Target, a NifU C-terminal domain-containing protein from candidate-phyla bacteria: MAGKKTTNKKTDFLKLSIDDQVEAVHNALSDEVYPQLEMHGGGMEIMDIEGTDVLIRYYGACGHCPISESITLPFIEETLQKKVDSKIKVVIV

Starting antibody Fv, with heavy (HC) and light (LC) variable domains: VH: QVQLQQPGAELVKPGASVRLSCKASGYTFTNYWIYWVRQRPGQGLQSIGGINTGSGNTNFNERFKTKATLTVDKSSSIAYLQLNSLTSEDSAVYYCTRGHEYLSPQRFDYWGQGTLVTVSA VL: DIQMTQTTSSLSASLGDRVTISCRASQDIIRFLNWYQQKPDGTVKLLIYYSHRLHSGVSSRFSGSGSGTDYSLTIKNLEQEDIATYFCQQSNRYPATFGGGTKLEIK

Here is the predicted structure of the unmutated complex.
């Protein structure tokens, strides 16, 4: 894993390569979001990143559940806004 | 600089097996899946399948599930495609290519030069 | 599987021209569409991903557009090095599938 310092967290997301952006998003989701989705029999995939829009697709139980739109999506978005970049929006595709 | 190195050619007999190699360099091998793509003479490209180089998990195009086996050697950064029960229909160029582990769409950003497999009696 | 169609199998153009290569999907692929260049020696490179985004190091002479089922690659100011076969590929659903290719020749 390429080393990334946390000394300048909020200003650099748009300057990252697509690979580094994906790794930042993935890492931010690893501690809480991925385990929560797995606990409920589902998961998510990162489909692409466009600007500060993070495009995702749910799979398993999460893909067809109304709870994923009203609770899980805000949870994912808030996690990324807190850990990665405050302007991130999560888009289900 | 990212490189995926493949041998140029393999000549094999019908009914035999062959194991094709793809040696990766210039990046962290376990951050990327390795995918394999076939191109028969005068035809387009056809996905065979891919392997997560960290976990060893595979994802196959159903058409190749019994024809092909995918493996990796993490310590040497080599991915392998084994083709079984070869017929003349398997004569093709076989490419390896990579896709980022955490990005679901199969975006193949770097390709090997391809190995020409010729199945001949 | 999603079928990808490139109805033009070969195309001739002059140096300096602008050409457009078309690609159609059998169903909506919501812009998960990539373009690849295969040189005569077999070398394959990614040009465009997500319908319109240039891969790192690719000339801005290449551009992509489209949505839904209809996509295109445009090459402007054609150069000798652009002699190649161009493939579209959808990445919306597994397995990835490719168009049949469009061979570009320079006259």
């Amino acid at each position: 894993m390429a080393g990334k310092k946390t000394t300048n967290k909020k200003t650099d997301f748009l300057k990252l390569s697509i690979d580094d952006q994906v790794e930042a998003v993935h890492n931010a989701l690893s501690d809480e979001v991925y385990p929560q989705l797995e606990m409920h029999g589902g998961g998510m995939e990162i489909m692409d990143i466009e600007g500060t829009d993070v495009l995702i697709r749910y799979y398993g139980a999460c893909g067809h559940c109304p709870i994923s739109e009203s609770i899980t999506l805000p949870f994912i978005e808030e996690t990324l806004q807190k850990k990665v970049d405050s302007k991130i929006k999560v888009v289900i595709v | 600089q990212v490189q995926l190195q493949q041998p140029g050619a393999e000549l094999v007999k019908p009914g035999a097996s062959v194991r094709l190699s793809c040696k990766a360099s210039g990046y962290t091998f376990t951050n990327y899946w390795i995918y394999w793509v076939r191109q028969r003479p005068g035809q387009g490209l056809q996905s065979i399948g891919g392997i997560n180089t960290g976990s060893g998990n595979t994802n196959f195009n159903e058409r190749f599930k019994t024809k092909a086996t995918l493996t990796v050697d993490k310590s040497s950064s080599i991915a392998y495609l084994q083709l079984n029960s070869l017929t003349s229909e398997d004569s093709a160029v076989y490419y390896c290519t990579r896709g980022h582990e955490y990005l679901s769409p199969q975006r193949f950003d770097y390709w090997g030069q391809g190995t020409l497999v010729t199945v001949s009696a | 599987d999603i079928q990808m169609t490139q109805t033009t199998s070969s195309l001739s153009a002059s140096l300096g021209d602008r050409v457009t290569i078309s690609c159609r999907a059998s169903q909506d692929i919501i812009r998960f569409l990539n373009w690849y260049q295969q040189k005569p020696d077999g070398t394959v490179k990614l040009l465009i991903y997500y319908s319109h985004r240039l891969h790192s190091g690719v000339s801005s002479r290449f551009s992509g557009s489209g949505s839904g089922t209809d996509y295109s690659l445009t090459i402007k100011n054609l150069e000798q090095e652009d002699i190649a076969t161009y493939f579209c590929q959808q990445s919306n659903r597994y397995p990835a599938t490719f168009g049949g290719g469009t061979k570009l020749e320079i006259k």

The site spans a helical stretch of the target (Ile18, Asp19, Asp20, Val22, Glu23, His26), strand residues (Glu45 through Glu50, Leu55, Arg57) and Val93 in a loop. Numbering is sequential along each chain, not by an antibody scheme. Every structure and binding change here is a model's prediction, not an observation.

## Variant 1

Q: What does HC Ser104Asn/LC Phe32Glu do to the starting design?

A: Computed binding goes down. In CDR-H3, Ser104 hydrogen-bonds to target Glu45 and pairs backbone to backbone with Ile46, while Phe32 in CDR-L1 rests against target Met47 and Val93. The variant has no reliable pose. A carboxylate may suit that greasy patch poorly, but the two changes cannot be judged separately.

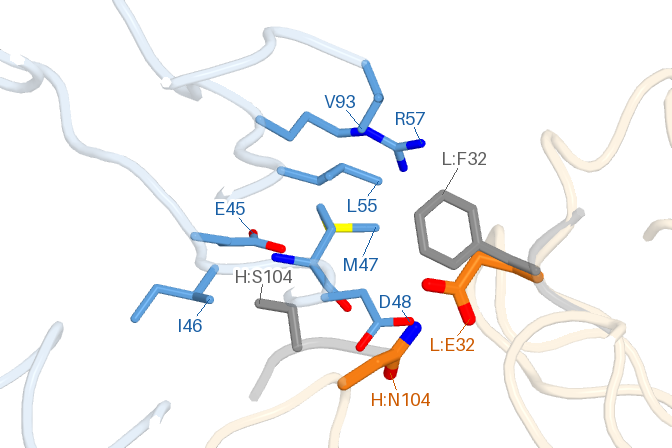
HC Ser104Asn/LC Phe32Glu, overlaid on the earlier pose near target Glu45, Ile46, Met47 and Val93, with old side chains gray, new ones orange and target residues blue. Throughout, dashed lines are the polar contacts of just the one model drawn; the discussion ignores those that don't recur across predictions.

## Variant 2

Q: How does HC Tyr102Gln fare?

A: Predicted binding is much weaker. The CDR-H3 tyrosine lies against target Glu23 and His26, and with glutamine the model cannot place the antibody confidently. The helix probably needs the ring's broad, flat surface.

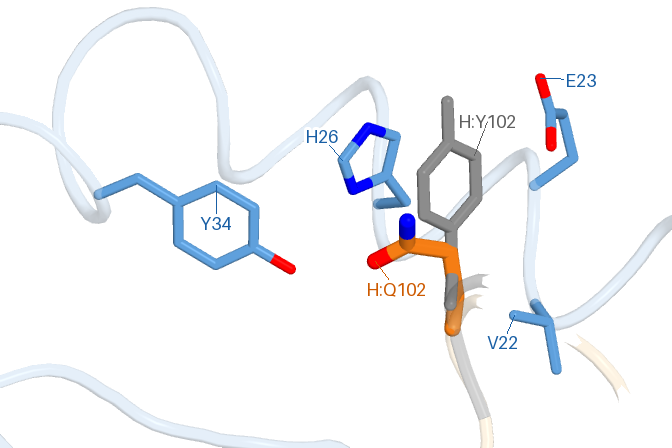
HC Tyr102Gln beside target Val22, Glu23 and His26.

## Variant 3

Q: What follows from HC Arg107Met, also in CDR-H3?

A: The variant is far less likely to bind, by the model. Arg107 touches target Ile18 and forms a salt bridge with Asp19. Methionine is long but neutral, and no dependable pose emerges, suggesting that the charge matters.

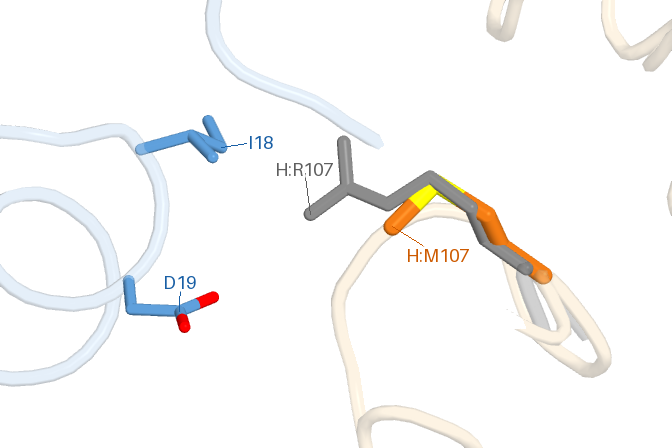
HC Arg107Met, overlaid on the earlier pose near target Ile18 and Asp19.

## Variant 4

Q: And HC Arg107Gly?

A: Computed binding falls sharply, and the pose is again uncertain. Glycine has no side chain to reach target Ile18 or Asp19, and it may also loosen the loop.

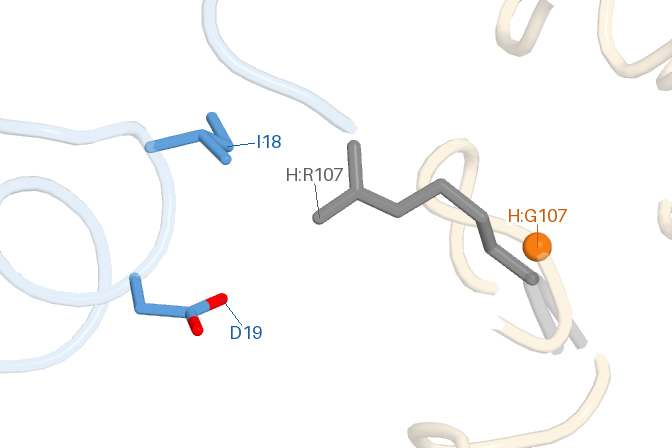
HC Arg107Gly, overlaid on the earlier pose near target Ile18 and Asp19.

## Variant 5

Q: What happens with HC Asn31Arg/LC Arg31Lys, in the first CDR of each chain?

A: Predicted binding is stronger, and this becomes the running best. HC Asn31 only grazes target Glu23, whereas arginine lies against it and forms a salt bridge. LC position 31 makes no lasting contact with either side chain. The new bridge is the likelier cause, though this pair alone cannot establish that.

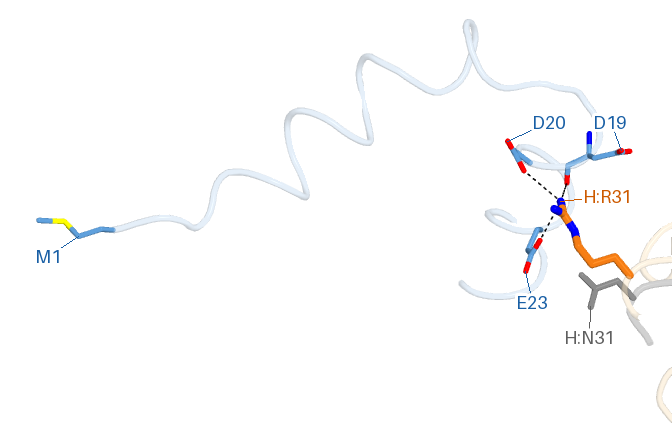
HC Asn31Arg near target Asp19, Asp20 and Glu23.

## Variant 6

Q: Where does HC Arg31Tyr/Ser104Arg take the running best?

A: Computed binding goes down, so neither change stays. Tyr31 still touches target Glu23 but cannot form the salt bridge. Arg104 keeps the backbone bond to target Ile46, touches Met47 and turns serine's hydrogen bond with Glu45 into a salt bridge. Gaining one bridge while losing another does not break even here, though neither change is isolated.

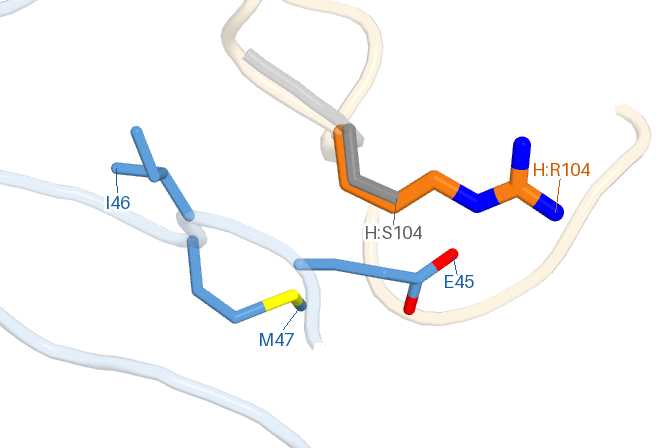
HC Ser104Arg beside target Glu45, Ile46 and Met47.

## Variant 7

Q: What about HC Arg31Asn on its own?

A: Predicted binding is weaker. The salt bridge with target Glu23 gives way to a glancing touch. Because LC Lys31 is still present, this isolates the contribution of HC Arg31, which stays.

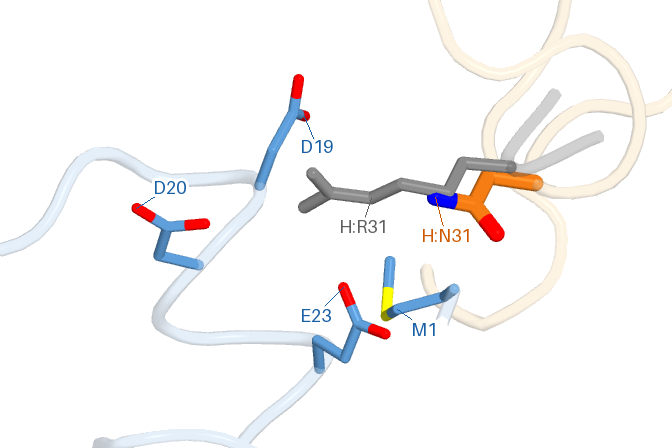
HC Arg31Asn near target Asp19, Asp20 and Glu23.

## Variant 8

Q: How does the model treat HC Arg107Ile?

A: It finds binding far less likely. In the running best, Arg107 bridges to target Asp48 rather than Asp19; with isoleucine, no trustworthy pose is found. Three neutral replacements of different shapes all lose heavily, which points to a need for positive charge, even if its partner varies.

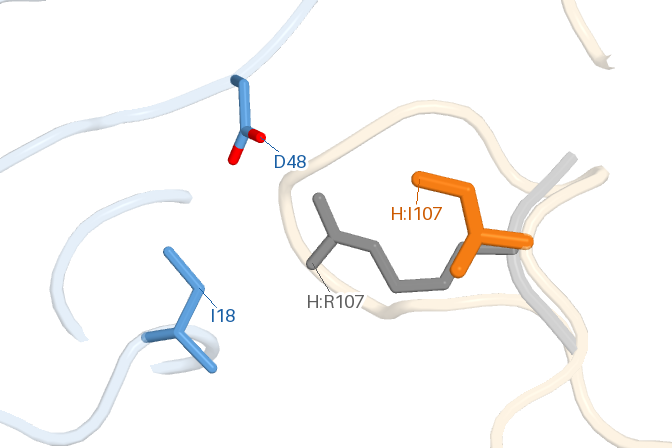
HC Arg107Ile, overlaid on the earlier pose near target Ile18 and Asp48.

## Variant 9

Q: What is the effect of HC Tyr32Phe, in CDR-H1?

A: Computed binding is about the same, and the running best keeps tyrosine. Removing the hydroxyl ends a hydrogen bond to target Asp19, but the ring rests against that residue. The bond seems to add little, perhaps because water can serve the aspartate equally well.

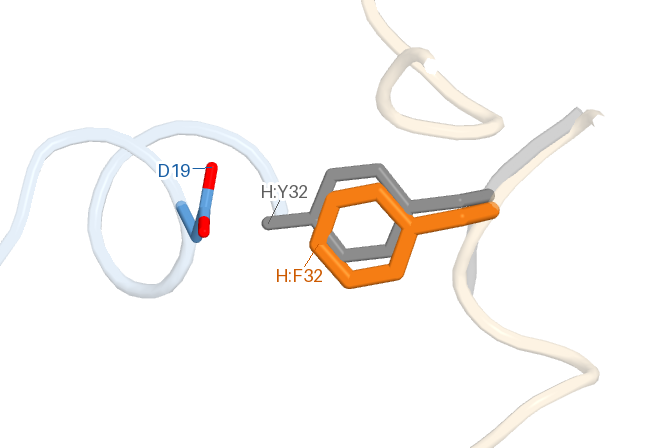
HC Tyr32Phe beside target Asp19.

## Variant 10

Q: What comes of HC His100Trp, in CDR-H3?

A: The variant is less likely to bind, by the model. Histidine touches target Asp19; tryptophan reaches Val22 as well, but HC Tyr32 loses its hydrogen bond to Asp19. Since that bond seems dispensable, crowding by the large ring is a more plausible explanation.

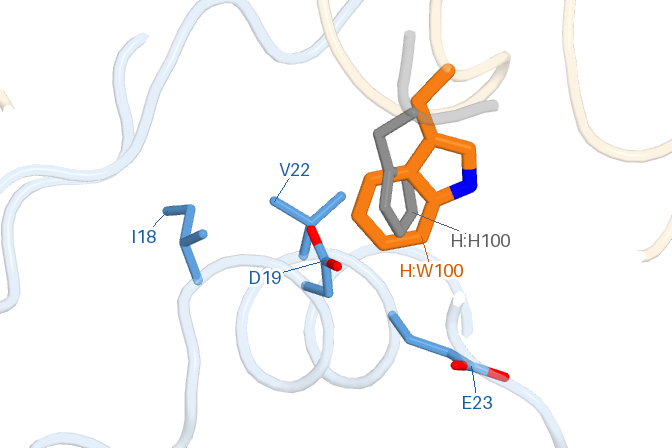
HC His100Trp among target Ile18, Asp19, Val22 and Glu23.

## Variant 11

Q: How does LC Arg53Tyr, in CDR-L2, compare?

A: Predicted binding is much weaker. Arg53 hydrogen-bonds to the backbone of target Ile49 and lies against Glu50, and the tyrosine variant has no convincing pose. This strand, with Asp48 and Glu50, probably favors a flexible, positive hydrogen-bond donor over a stiff, neutral ring.

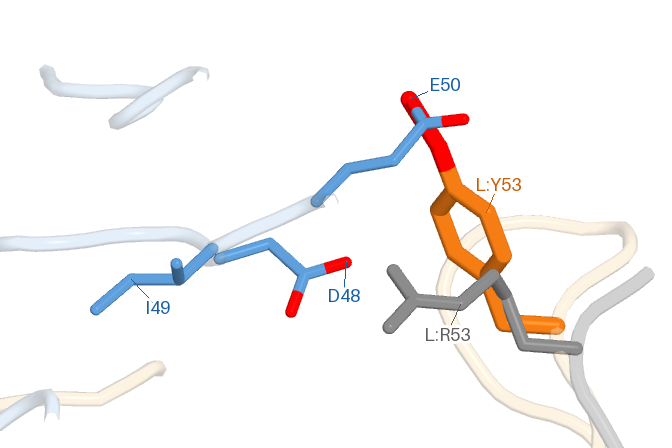
LC Arg53Tyr beside target Asp48, Ile49 and Glu50.

## Variant 12

Q: What does HC Leu103Val/LC Ile30Glu bring?

A: Computed binding drops steeply. Leu103 in CDR-H3 nestles against target Val22 and Ile46, while Ile30 in CDR-L1 just brushes target Arg57 and Val93. The variant cannot be placed with confidence. Valine may be too short for that hydrophobic spot, or glutamate unwelcome near Val93; the pair leaves this open.

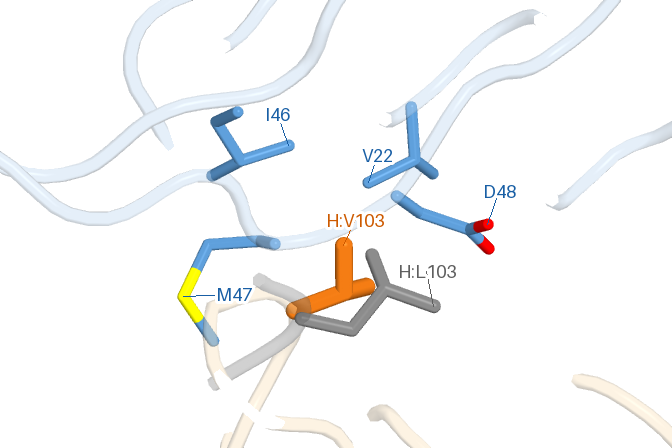
HC Leu103Val near target Val22, Ile46, Met47 and Asp48.

## Variant 13

Q: What happens with HC His100Leu?

A: Predicted binding is much stronger, giving a new running best. Leucine keeps histidine's contact with target Asp19 and adds Val22. Tryptophan reaches the same two residues, so contact alone is not the explanation. Leucine's smaller, nonpolar side chain probably covers the valine without crowding.

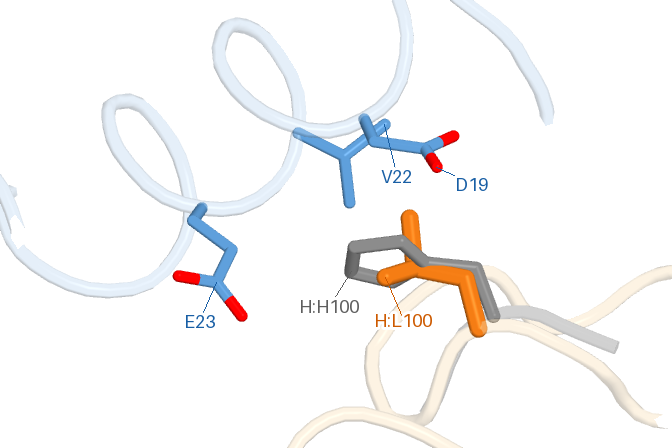
HC His100Leu beside target Asp19, Val22 and Glu23.

## Variant 14

Q: And its neighbor, HC Gly99Lys?

A: Computed binding goes up, and the change joins the running best. Neither residue touches the target consistently, so contacts do not explain the gain. Lysine might stiffen CDR-H3 or attract the acidic site from a distance.

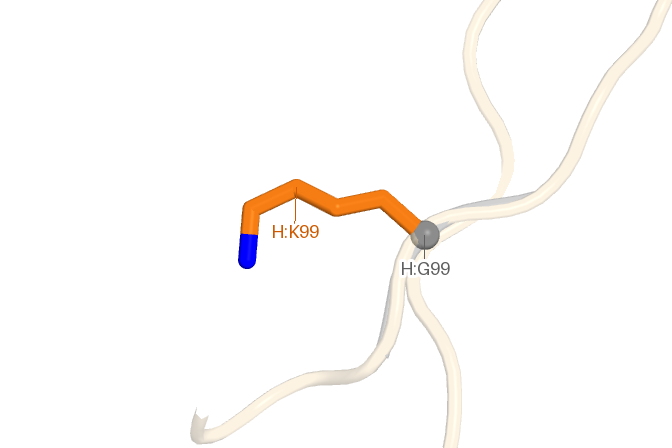
HC Gly99Lys, with no target residue close enough to be drawn.

## Variant 15

Q: With HC Lys99 in place, what does HC Leu100His do?

A: The variant is less likely to bind, by the model, so leucine stays. Histidine still touches target Asp19 and gains a hydrogen bond to Glu23, but lets go of Val22. HC Tyr32 also stops resting on target Asp19, and LC Arg53 on Glu50. A snug nonpolar fit appears worth more here than the hydrogen bond.

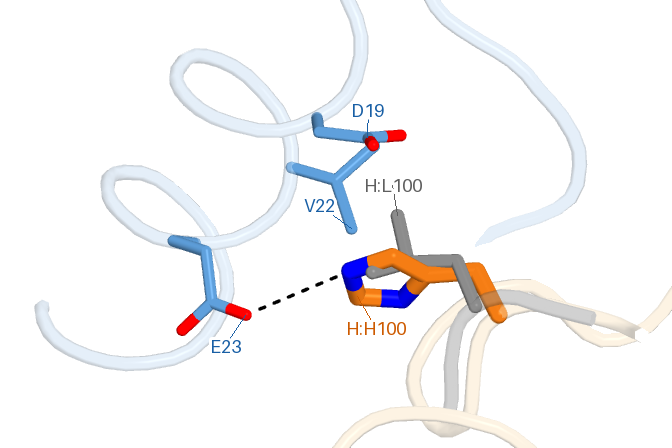
HC Leu100His beside target Asp19, Val22 and Glu23.

## The overall best

Variant 14 is the best design, carrying HC Asn31Arg/Gly99Lys/His100Leu and LC Arg31Lys. Its predicted binding is much stronger than that of the start, and its interface is confidently modelled.

Final sequence: VH: QVQLQQPGAELVKPGASVRLSCKASGYTFTRYWIYWVRQRPGQGLQSIGGINTGSGNTNFNERFKTKATLTVDKSSSIAYLQLNSLTSEDSAVYYCTRKLEYLSPQRFDYWGQGTLVTVSA VL: DIQMTQTTSSLSASLGDRVTISCRASQDIIKFLNWYQQKPDGTVKLLIYYSHRLHSGVSSRFSGSGSGTDYSLTIKNLEQEDIATYFCQQSNRYPATFGGGTKLEIK

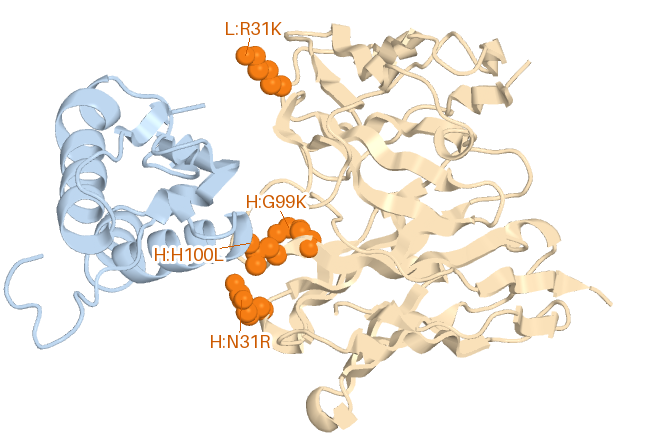
The whole final complex, target pale blue and binder pale orange, with side chains that differ from the start as orange spheres.

## What this target wants

The predictions favor positive side chains facing the target's acids. In the final model, HC Arg31 bridges to Asp20 and Glu23, HC Arg107 and Arg98 to Asp19, and LC Arg53 to Asp48. HC Lys99 helps without direct contact.

They also favor well-fitted surfaces: leucine at HC 100 against target Val22, the ring of HC Tyr102 against Glu23 and His26, and either tyrosine or phenylalanine at HC 32. HC Leu103, HC Ser104 and LC Phe32 hold the region around target Ile46 and Met47, though they are changed only in pairs, leaving their individual importance uncertain.

By the model, avoid neutral replacements for those arginines at HC 31, HC 107 and LC 53, loss of the ring at HC 102, and bulky or polar rings at HC 100. Treat new acids at LC 30 and 32 with caution, and do not assume that an extra salt bridge or hydrogen bond improves the whole interface.